The target is an ATP-binding protein from Streptosporangiales.

Target sequence: MSRSESLAAFLRVQAWRRLDRVESNDDGRNARSALALLDTAAYAACLPDDDPLILMLDEAGCYGPLGCEEFDPGEAATRLIRRWEGGEPHELLLAIPSVIAASG

Starting binder sequence: SEAKKKAKELKKKLDLMIEEAEKQGLPSYALEEIIFLLDYYSEQNPDYVTKLENFIKAMEDIYKETHPKFFEFFQ

Here is the predicted structure of the unmutated complex.
């Protein structure tokens, strides 16, 4: 699995978590988050592995110390992703390294 | 079956939404992902098709608020 595919898969899992919580009588927050994360996953799936965003995530440690592991941005960035409710897909990806740096 | 019939109806609706989004220059990434989920779950877990229908309805409400011109053409 490429780094871009691994990132997209992680984002889909987070989107599915919010989608599972969608109810007809909720305030729409779960649906907004699921939609935003699916948009980001699809955007990410189209990125080449040498895209500056992928390289930036790799340098932040999201693919392990050797860059060979499945995407895992750590606890702080996972919380950011789980709470994402809108914005452009590239904005979420850019925010991940900032959150990782702030937690370190 | 009833779930497969529903999934087919939802896919037709999503195809129309994607076509309209392309005409308006709007991103369609999430719509394409929902089609993938419908294909995947329509055979494996029919109860999840109902979840996806609820999500599509909520998505329409979100689009109405953020893309009002989109609904002018979707009628």
């Amino acid at each position: 699995m490429s780094r871009s595919e691994s990132l997209a898969a992680f984002l889909r899992v987070q989107a599915w978590r919010r989608l599972d919580r969608v109810e007809s009588n909720d305030d729409g927050r779960n649906a907004r988050s699921a939609l935003a994360l699916l948009d980001t996953a699809a955007y990410a799936a189209c990125l080449p592995d040498d895209d500056p965003l992928i390289l930036m995530l790799d340098e932040a440690g999201c693919y392990g110390p050797l860059g060979c592991e499945e995407f895992d941005p750590g606890e702080a960035a996972t919380r950011l992703i789980r709470r994402w409710e809108g914005g452009e897909p590239h904005e979420l990806l850019l925010a991940i390294p900032s959150v990782i740096a702030a937690s370190g | 079956s009833e779930a497969k019939k529903k999934a087919k109806e939802l896919k037709k609706k999503l195809d129309l939404m994607i076509e309209e989004a392309e005409k308006q220059g709007l991103p369609s990434y999430a719509l394409e992902e929902i089609i993938f989920l419908l294909d995947y779950y329509s055979e494996q877990n029919p109860d999840y098709v109902t979840k996806l229908e609820n999500f599509i309805k909520a998505m329409e409400d979100i689009y109405k608020e953020t893309h009002p011109k989109f609904f002018e053409f979707f009628q």

All structures and outcomes below are computed predictions, plausible but not verified by measurement.

The first candidate carries Phe55→Ile in helix 3 of the binder. Its parent, meaning the best design so far, is the starting sequence, which has no reliable placement on the target and so no assignable contacts for Phe55. The variant is predicted to bind worse than the parent. Its placement is also uncertain, so contacts cannot explain the loss, and the edit is dropped.

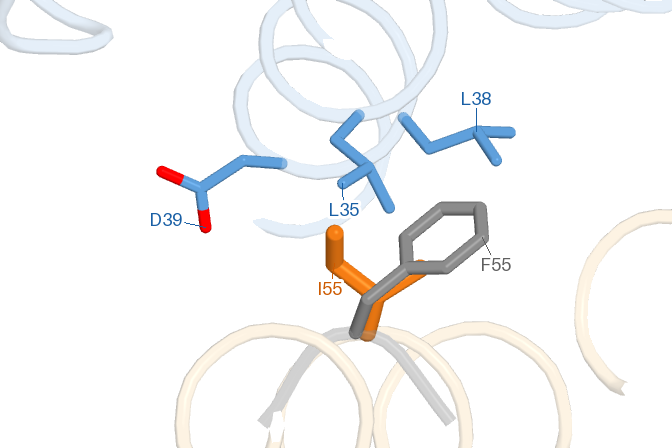
Phe55→Ile near target Leu35, Leu38 and Asp39, with the parent laid onto the candidate's pose, the old side chain gray, the new one orange and target residues blue. Here and below, any dashes link polar atoms that lie close in one sampled model; only those that persist from model to model count as bonds in the text.

The next candidate combines Glu33→Asp in helix 2 with Ile62→Val in helix 3, where neither original residue has a known partner. For this pair, the model expects binding to fall. Each edit removes one carbon while preserving the side chain's character, but no dependable complex emerges to show whether the shorter reach matters. Neither is kept.

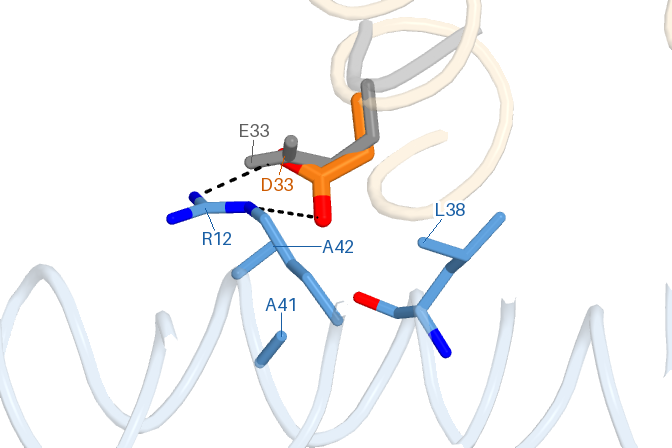
Glu33→Asp with target Arg12, Leu38, Ala41 and Ala42.

Tyr29→Ser and Glu33→Ala remove an aromatic ring and a negative charge from helix 2, both without defined contacts. Under these edits, predicted affinity moves downward. The binder's position remains unresolved, leaving the cause open, and the parent stands.

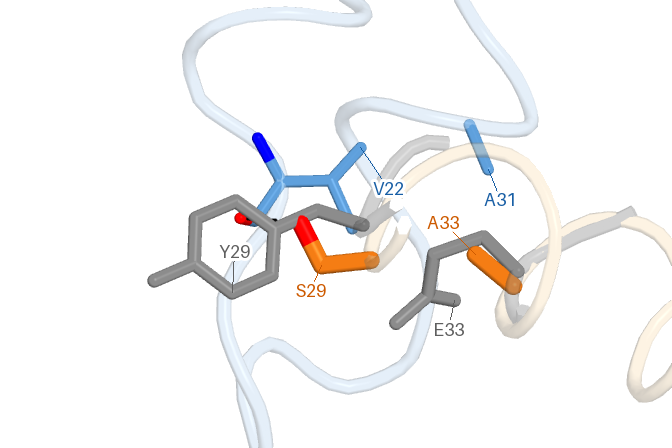
Tyr29→Ser and Glu33→Ala near target Val22 and Ala31, with the parent laid onto the candidate's pose.

Tyr29→Asp in helix 2 comes with Lys51→Asn in helix 3, again at sites with no established partners. This variant is expected to bind less tightly than the parent. The edits make the binder more negative, but without a credible docking geometry the loss cannot be traced to charge. Both are discarded.

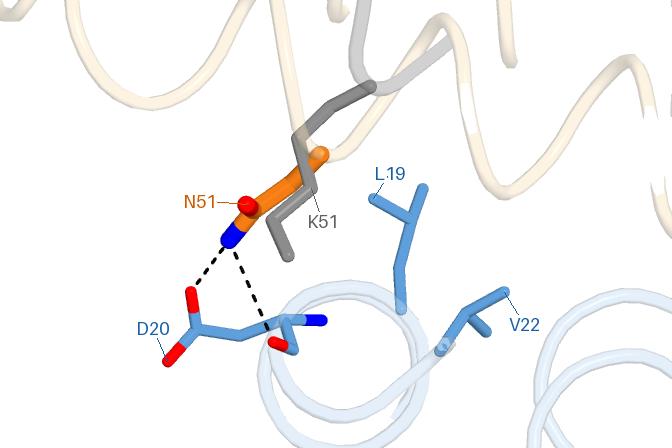
Lys51→Asn with target Leu19, Asp20 and Val22.

Ile34→Trp puts a large aromatic group in place of a branched aliphatic residue in helix 2, whose contacts are undetermined. The prediction for this variant is weaker binding. The added hydrophobic surface does not settle the binder on the target, and there are no trustworthy contacts to interpret. Ile34 stays.

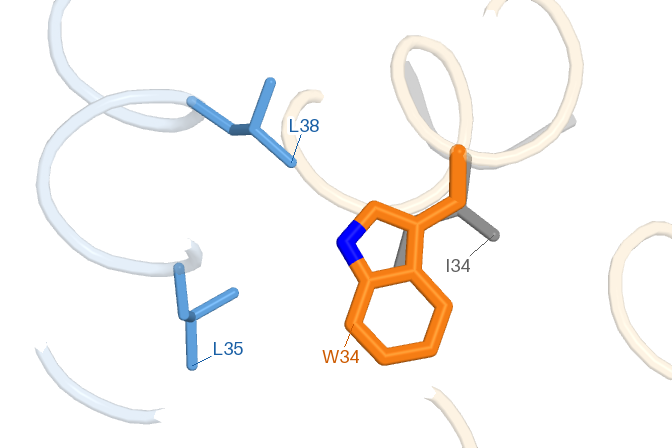
Ile34→Trp with target Leu35 and Leu38.

Glu43→Pro in helix 2 is paired with Lys51→Val in helix 3, replacing two charged residues whose partners are unknown. For these edits, the model expects binding to fall. The complex is still poorly defined. Proline and valine both tend to destabilize helices, which may contribute, and neither is retained.

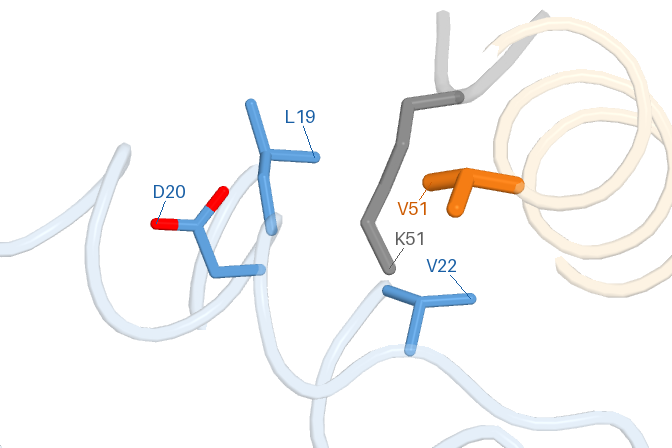
Lys51→Val with target Leu19, Asp20 and Val22.

Ala30→Met in helix 2 and Leu52→Phe in helix 3 enlarge two nonpolar residues that have no assignable contacts. Under these edits, predicted affinity moves upward. The binder now takes a defined position, with Met30 against target Leu35 and Leu38, and Phe52 against target Trp16 and Leu19. Flexible methionine plausibly molds to the leucines, while the phenyl ring offers a broad surface to the tryptophan. This candidate cannot apportion the gain, and it becomes the parent with both edits.

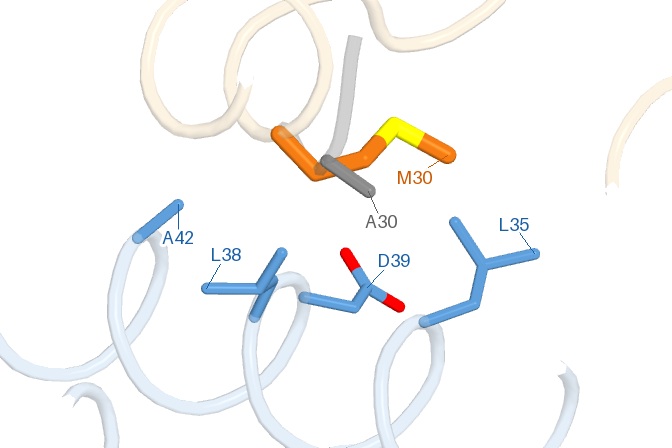
Ala30→Met with target Leu35, Leu38, Asp39 and Ala42.

Phe52→Trp and Phe55→Ile alter neighboring turns of helix 3. In the parent, Phe52 contacts target Trp16 and Leu19, and Phe55 lies among target Leu19, Ala31, Ala34 and Leu35. The variant is expected to bind far less tightly than the parent, and it loses its defined placement. Tryptophan may be too bulky at 52, isoleucine may underfill the space at 55, or both. The two phenylalanines remain.

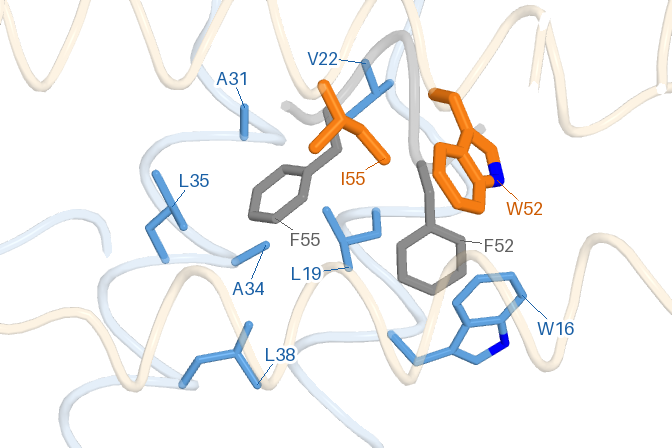
Phe52→Trp and Phe55→Ile with target Trp16, Leu19, Val22, Ala31, Ala34, Leu35 and Leu38.

Pro27→Met changes a binder loop residue that makes no persistent contact with the target. This variant is predicted to bind better. Met27 has no lasting partner either, but binder Tyr29 now meets target Cys46, and binder Glu33 meets target Ala42. The benefit is probably indirect: lifting proline's backbone constraint may let the adjoining helix 2 settle closer to the target. The edit is carried forward.

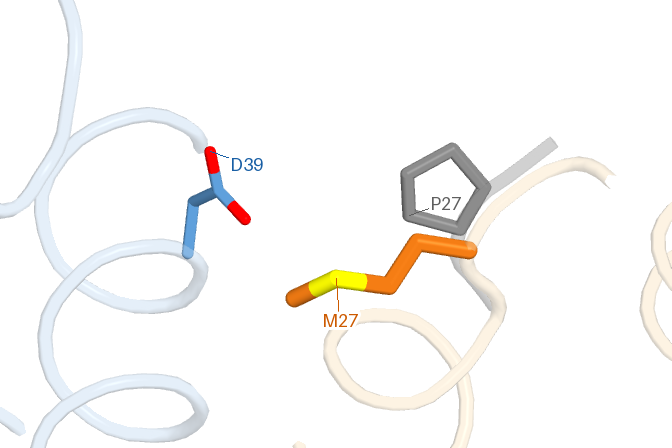
Pro27→Met with target Asp39.

Tyr48→Gln replaces a helix 3 residue that rests against target Trp16. For this edit, the model expects binding to fall sharply, and the binder can no longer be placed with confidence. Glutamine can still form hydrogen bonds but lacks the flat ring, so the result suggests that aromatic packing against Trp16 is an important anchor. Tyr48 is retained.

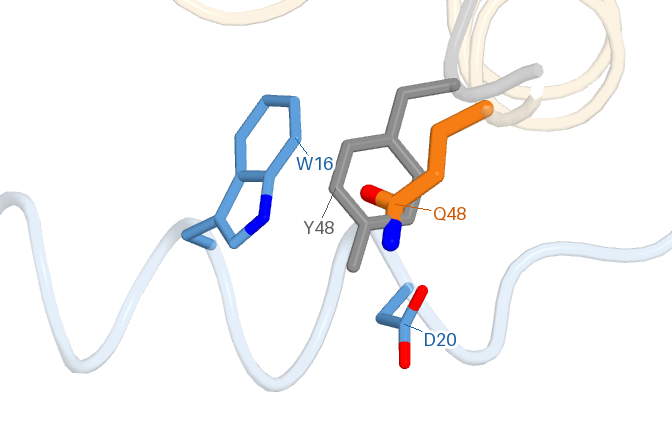
Tyr48→Gln with target Trp16 and Asp20.

The next candidate joins Ile34→Leu with Phe52→Lys. Binder Ile34 only grazes target Leu35 and Leu38, whereas Phe52 sits against target Trp16 and Leu19. Under these edits, predicted affinity moves steeply downward, and no reliable complex remains. Putting a charge against a hydrophobic patch is a likely cause, although the edit at 34 cannot be excluded. Both are dropped.

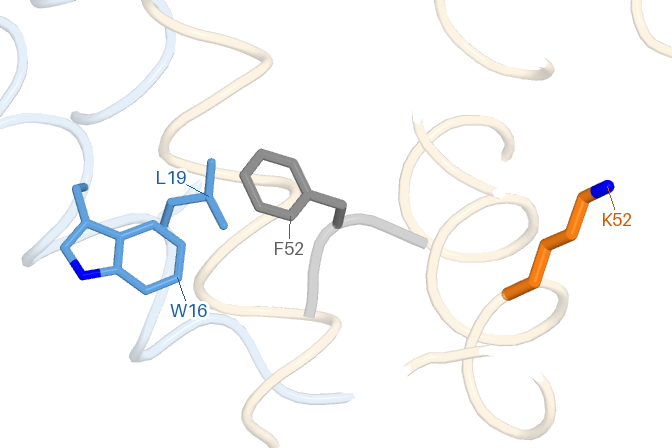
Phe52→Lys near target Trp16 and Leu19, with the candidate laid onto the parent's pose.

Asn54→Leu changes a helix 3 residue in light contact with Val22 and Ser24 of a target loop. The variant is expected to bind more tightly than the parent. Leu54 brushes the same residues and target Glu23, and binder Lys51 gains a hydrogen bond to the backbone of target Val22. Leucine favors helices more than asparagine does, so it may steady helix 3 and help position Lys51. This candidate becomes the parent.

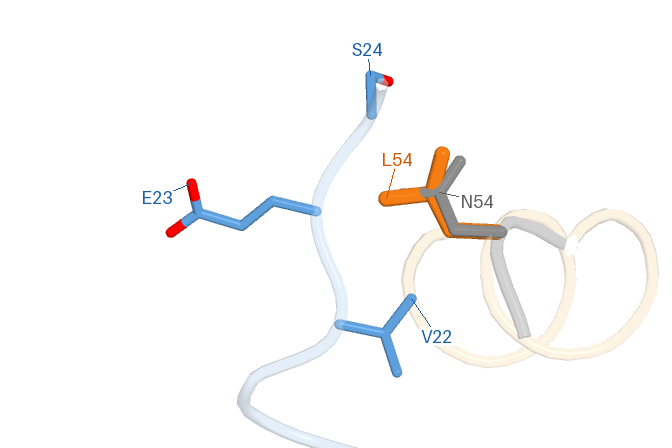
Asn54→Leu with target Val22, Glu23 and Ser24.

Phe52→Leu restores the starting residue at the position that contacts target Trp16 and Leu19. Predicted binding is much worse, and the docking geometry becomes uncertain even though Met30 is still present. This single edit isolates the importance of Phe52. Hydrophobicity alone appears insufficient here, probably because leucine cannot cover the patch as the phenyl ring does. The parent is unchanged.

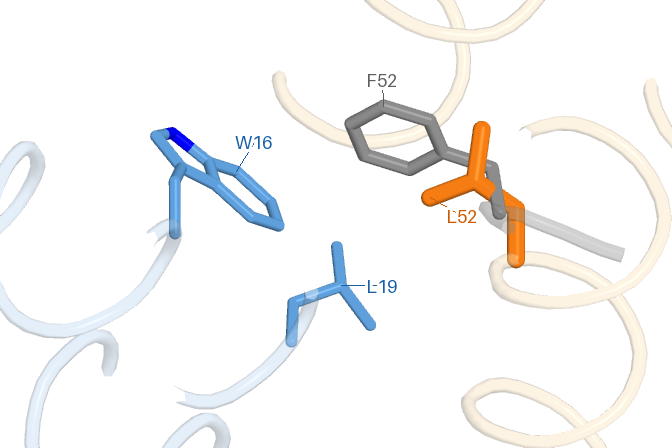
Phe52→Leu with target Trp16 and Leu19.

Tyr29→Ala in helix 2 is combined with Ala58→Glu in helix 3. Tyr29 lies against target Cys46, and Ala58 just reaches target Ala31. For this pair, the model expects binding to rise. Ala29 makes only marginal contact with target Ala42, while Glu58 presses more fully against Ala31 but brings its negative charge near target Asp26. The added packing may outweigh that repulsion, or removing the tyrosine may let helix 2 seat better. The contacts do not settle which, and both edits are carried forward.

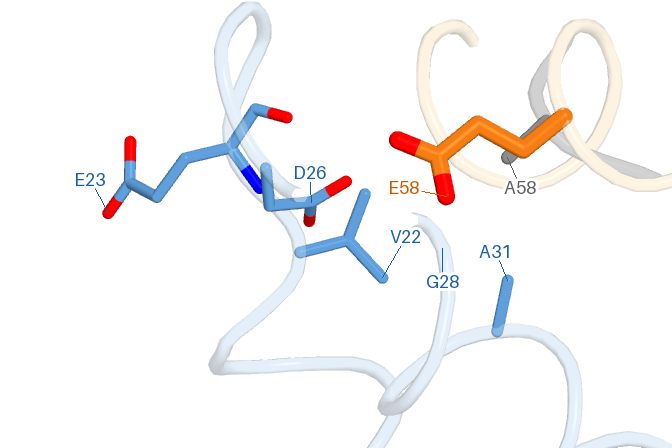
Ala58→Glu with target Val22, Glu23, Asp26, Gly28 and Ala31.

Phe52→Leu is then applied to the updated parent, in which the ring still contacts target Trp16 and Leu19. Under this edit, computed affinity moves far downward, and the binder again lacks a dependable position. The edits at 29 and 58 evidently do not compensate for the missing ring, so Phe52 stays.

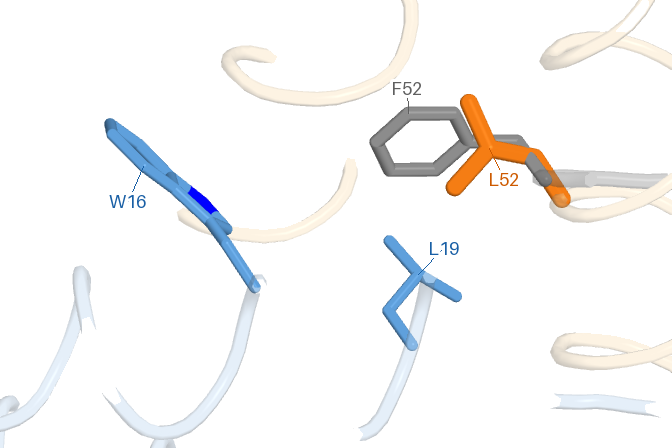
Phe52→Leu with target Trp16 and Leu19.

Lys51→Thr in helix 3 comes with Phe71→Tyr in helix 4. Lys51 lies along target Asp20, hydrogen bonds to the backbones of target Asp20 and Val22, and forms a salt bridge with target Glu23. Phe71 has no consistent target contact. The variant is expected to bind far less tightly than the parent, and its placement is unresolved. Short, uncharged threonine probably cannot replace the lysine's polar network, though a contribution from Tyr71 remains possible. Neither edit is kept.

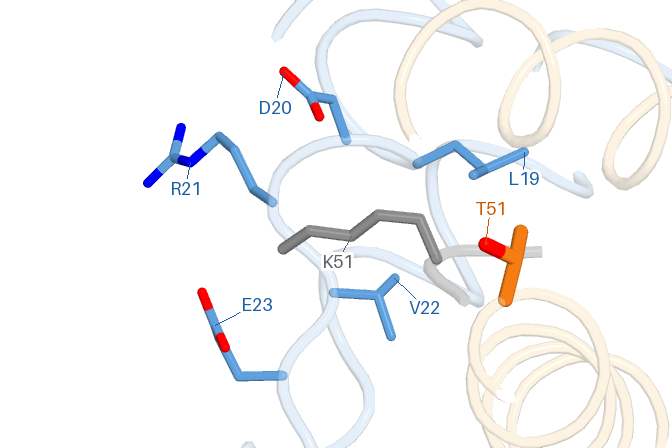
Lys51→Thr near target Leu19, Asp20, Arg21, Val22 and Glu23, with the candidate laid onto the parent's pose.

The best design overall carries Pro27→Met, Tyr29→Ala, Ala30→Met, Leu52→Phe, Asn54→Leu and Ala58→Glu. It is predicted to bind far better than the starting design, and its interface is modelled with confidence.

Final binder sequence: SEAKKKAKELKKKLDLMIEEAEKQGLMSAMLEEIIFLLDYYSEQNPDYVTKFELFIKEMEDIYKETHPKFFEFFQ

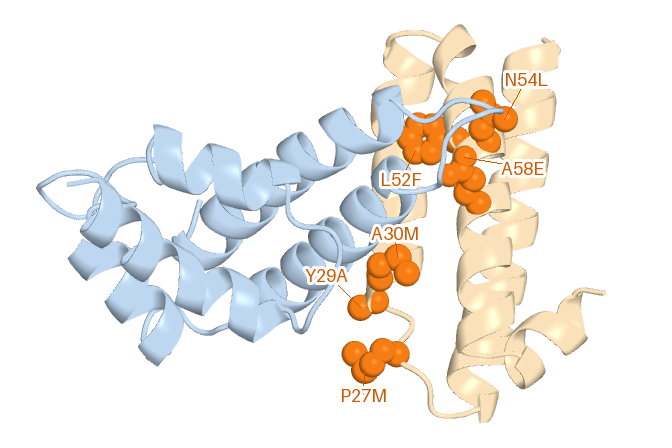
The final complex, with the target pale blue, the binder pale orange and the side chains that differ from the start as orange spheres.

The predictions favor a binder that covers the target's hydrophobic helical surface with helices 2 and 3. The clearest requirements are aromatic: Tyr48 against target Trp16, and Phe52 against Trp16 and Leu19, each supported by a single-edit comparison. Binder Tyr41 also meets Trp16, and Phe55 spans target Leu19, Ala31, Ala34 and Leu35. Nonpolar side chains at binder Met30, Leu37, Met59 and Ile62 cover the region around target Leu35 and Leu38, although none is tested alone.

At the rim, the modelled interface favors a long, positive side chain at binder position 51, reaching target Glu23 and the nearby backbone, with leucine beside it at 54. On the other flank, binder Glu33 forms a salt bridge with target Arg12, which binder Phe36 also contacts. Methionine is favored over proline at loop position 27, and Ala29 and Glu58 are favored as a pair despite the nearby target Asp26.

The predictions argue most directly against glutamine at binder position 48 and leucine at 52. Tryptophan or lysine at 52, isoleucine at 55 and threonine at 51 also accompany large predicted losses, but those losses come from paired edits, so their individual costs are less certain.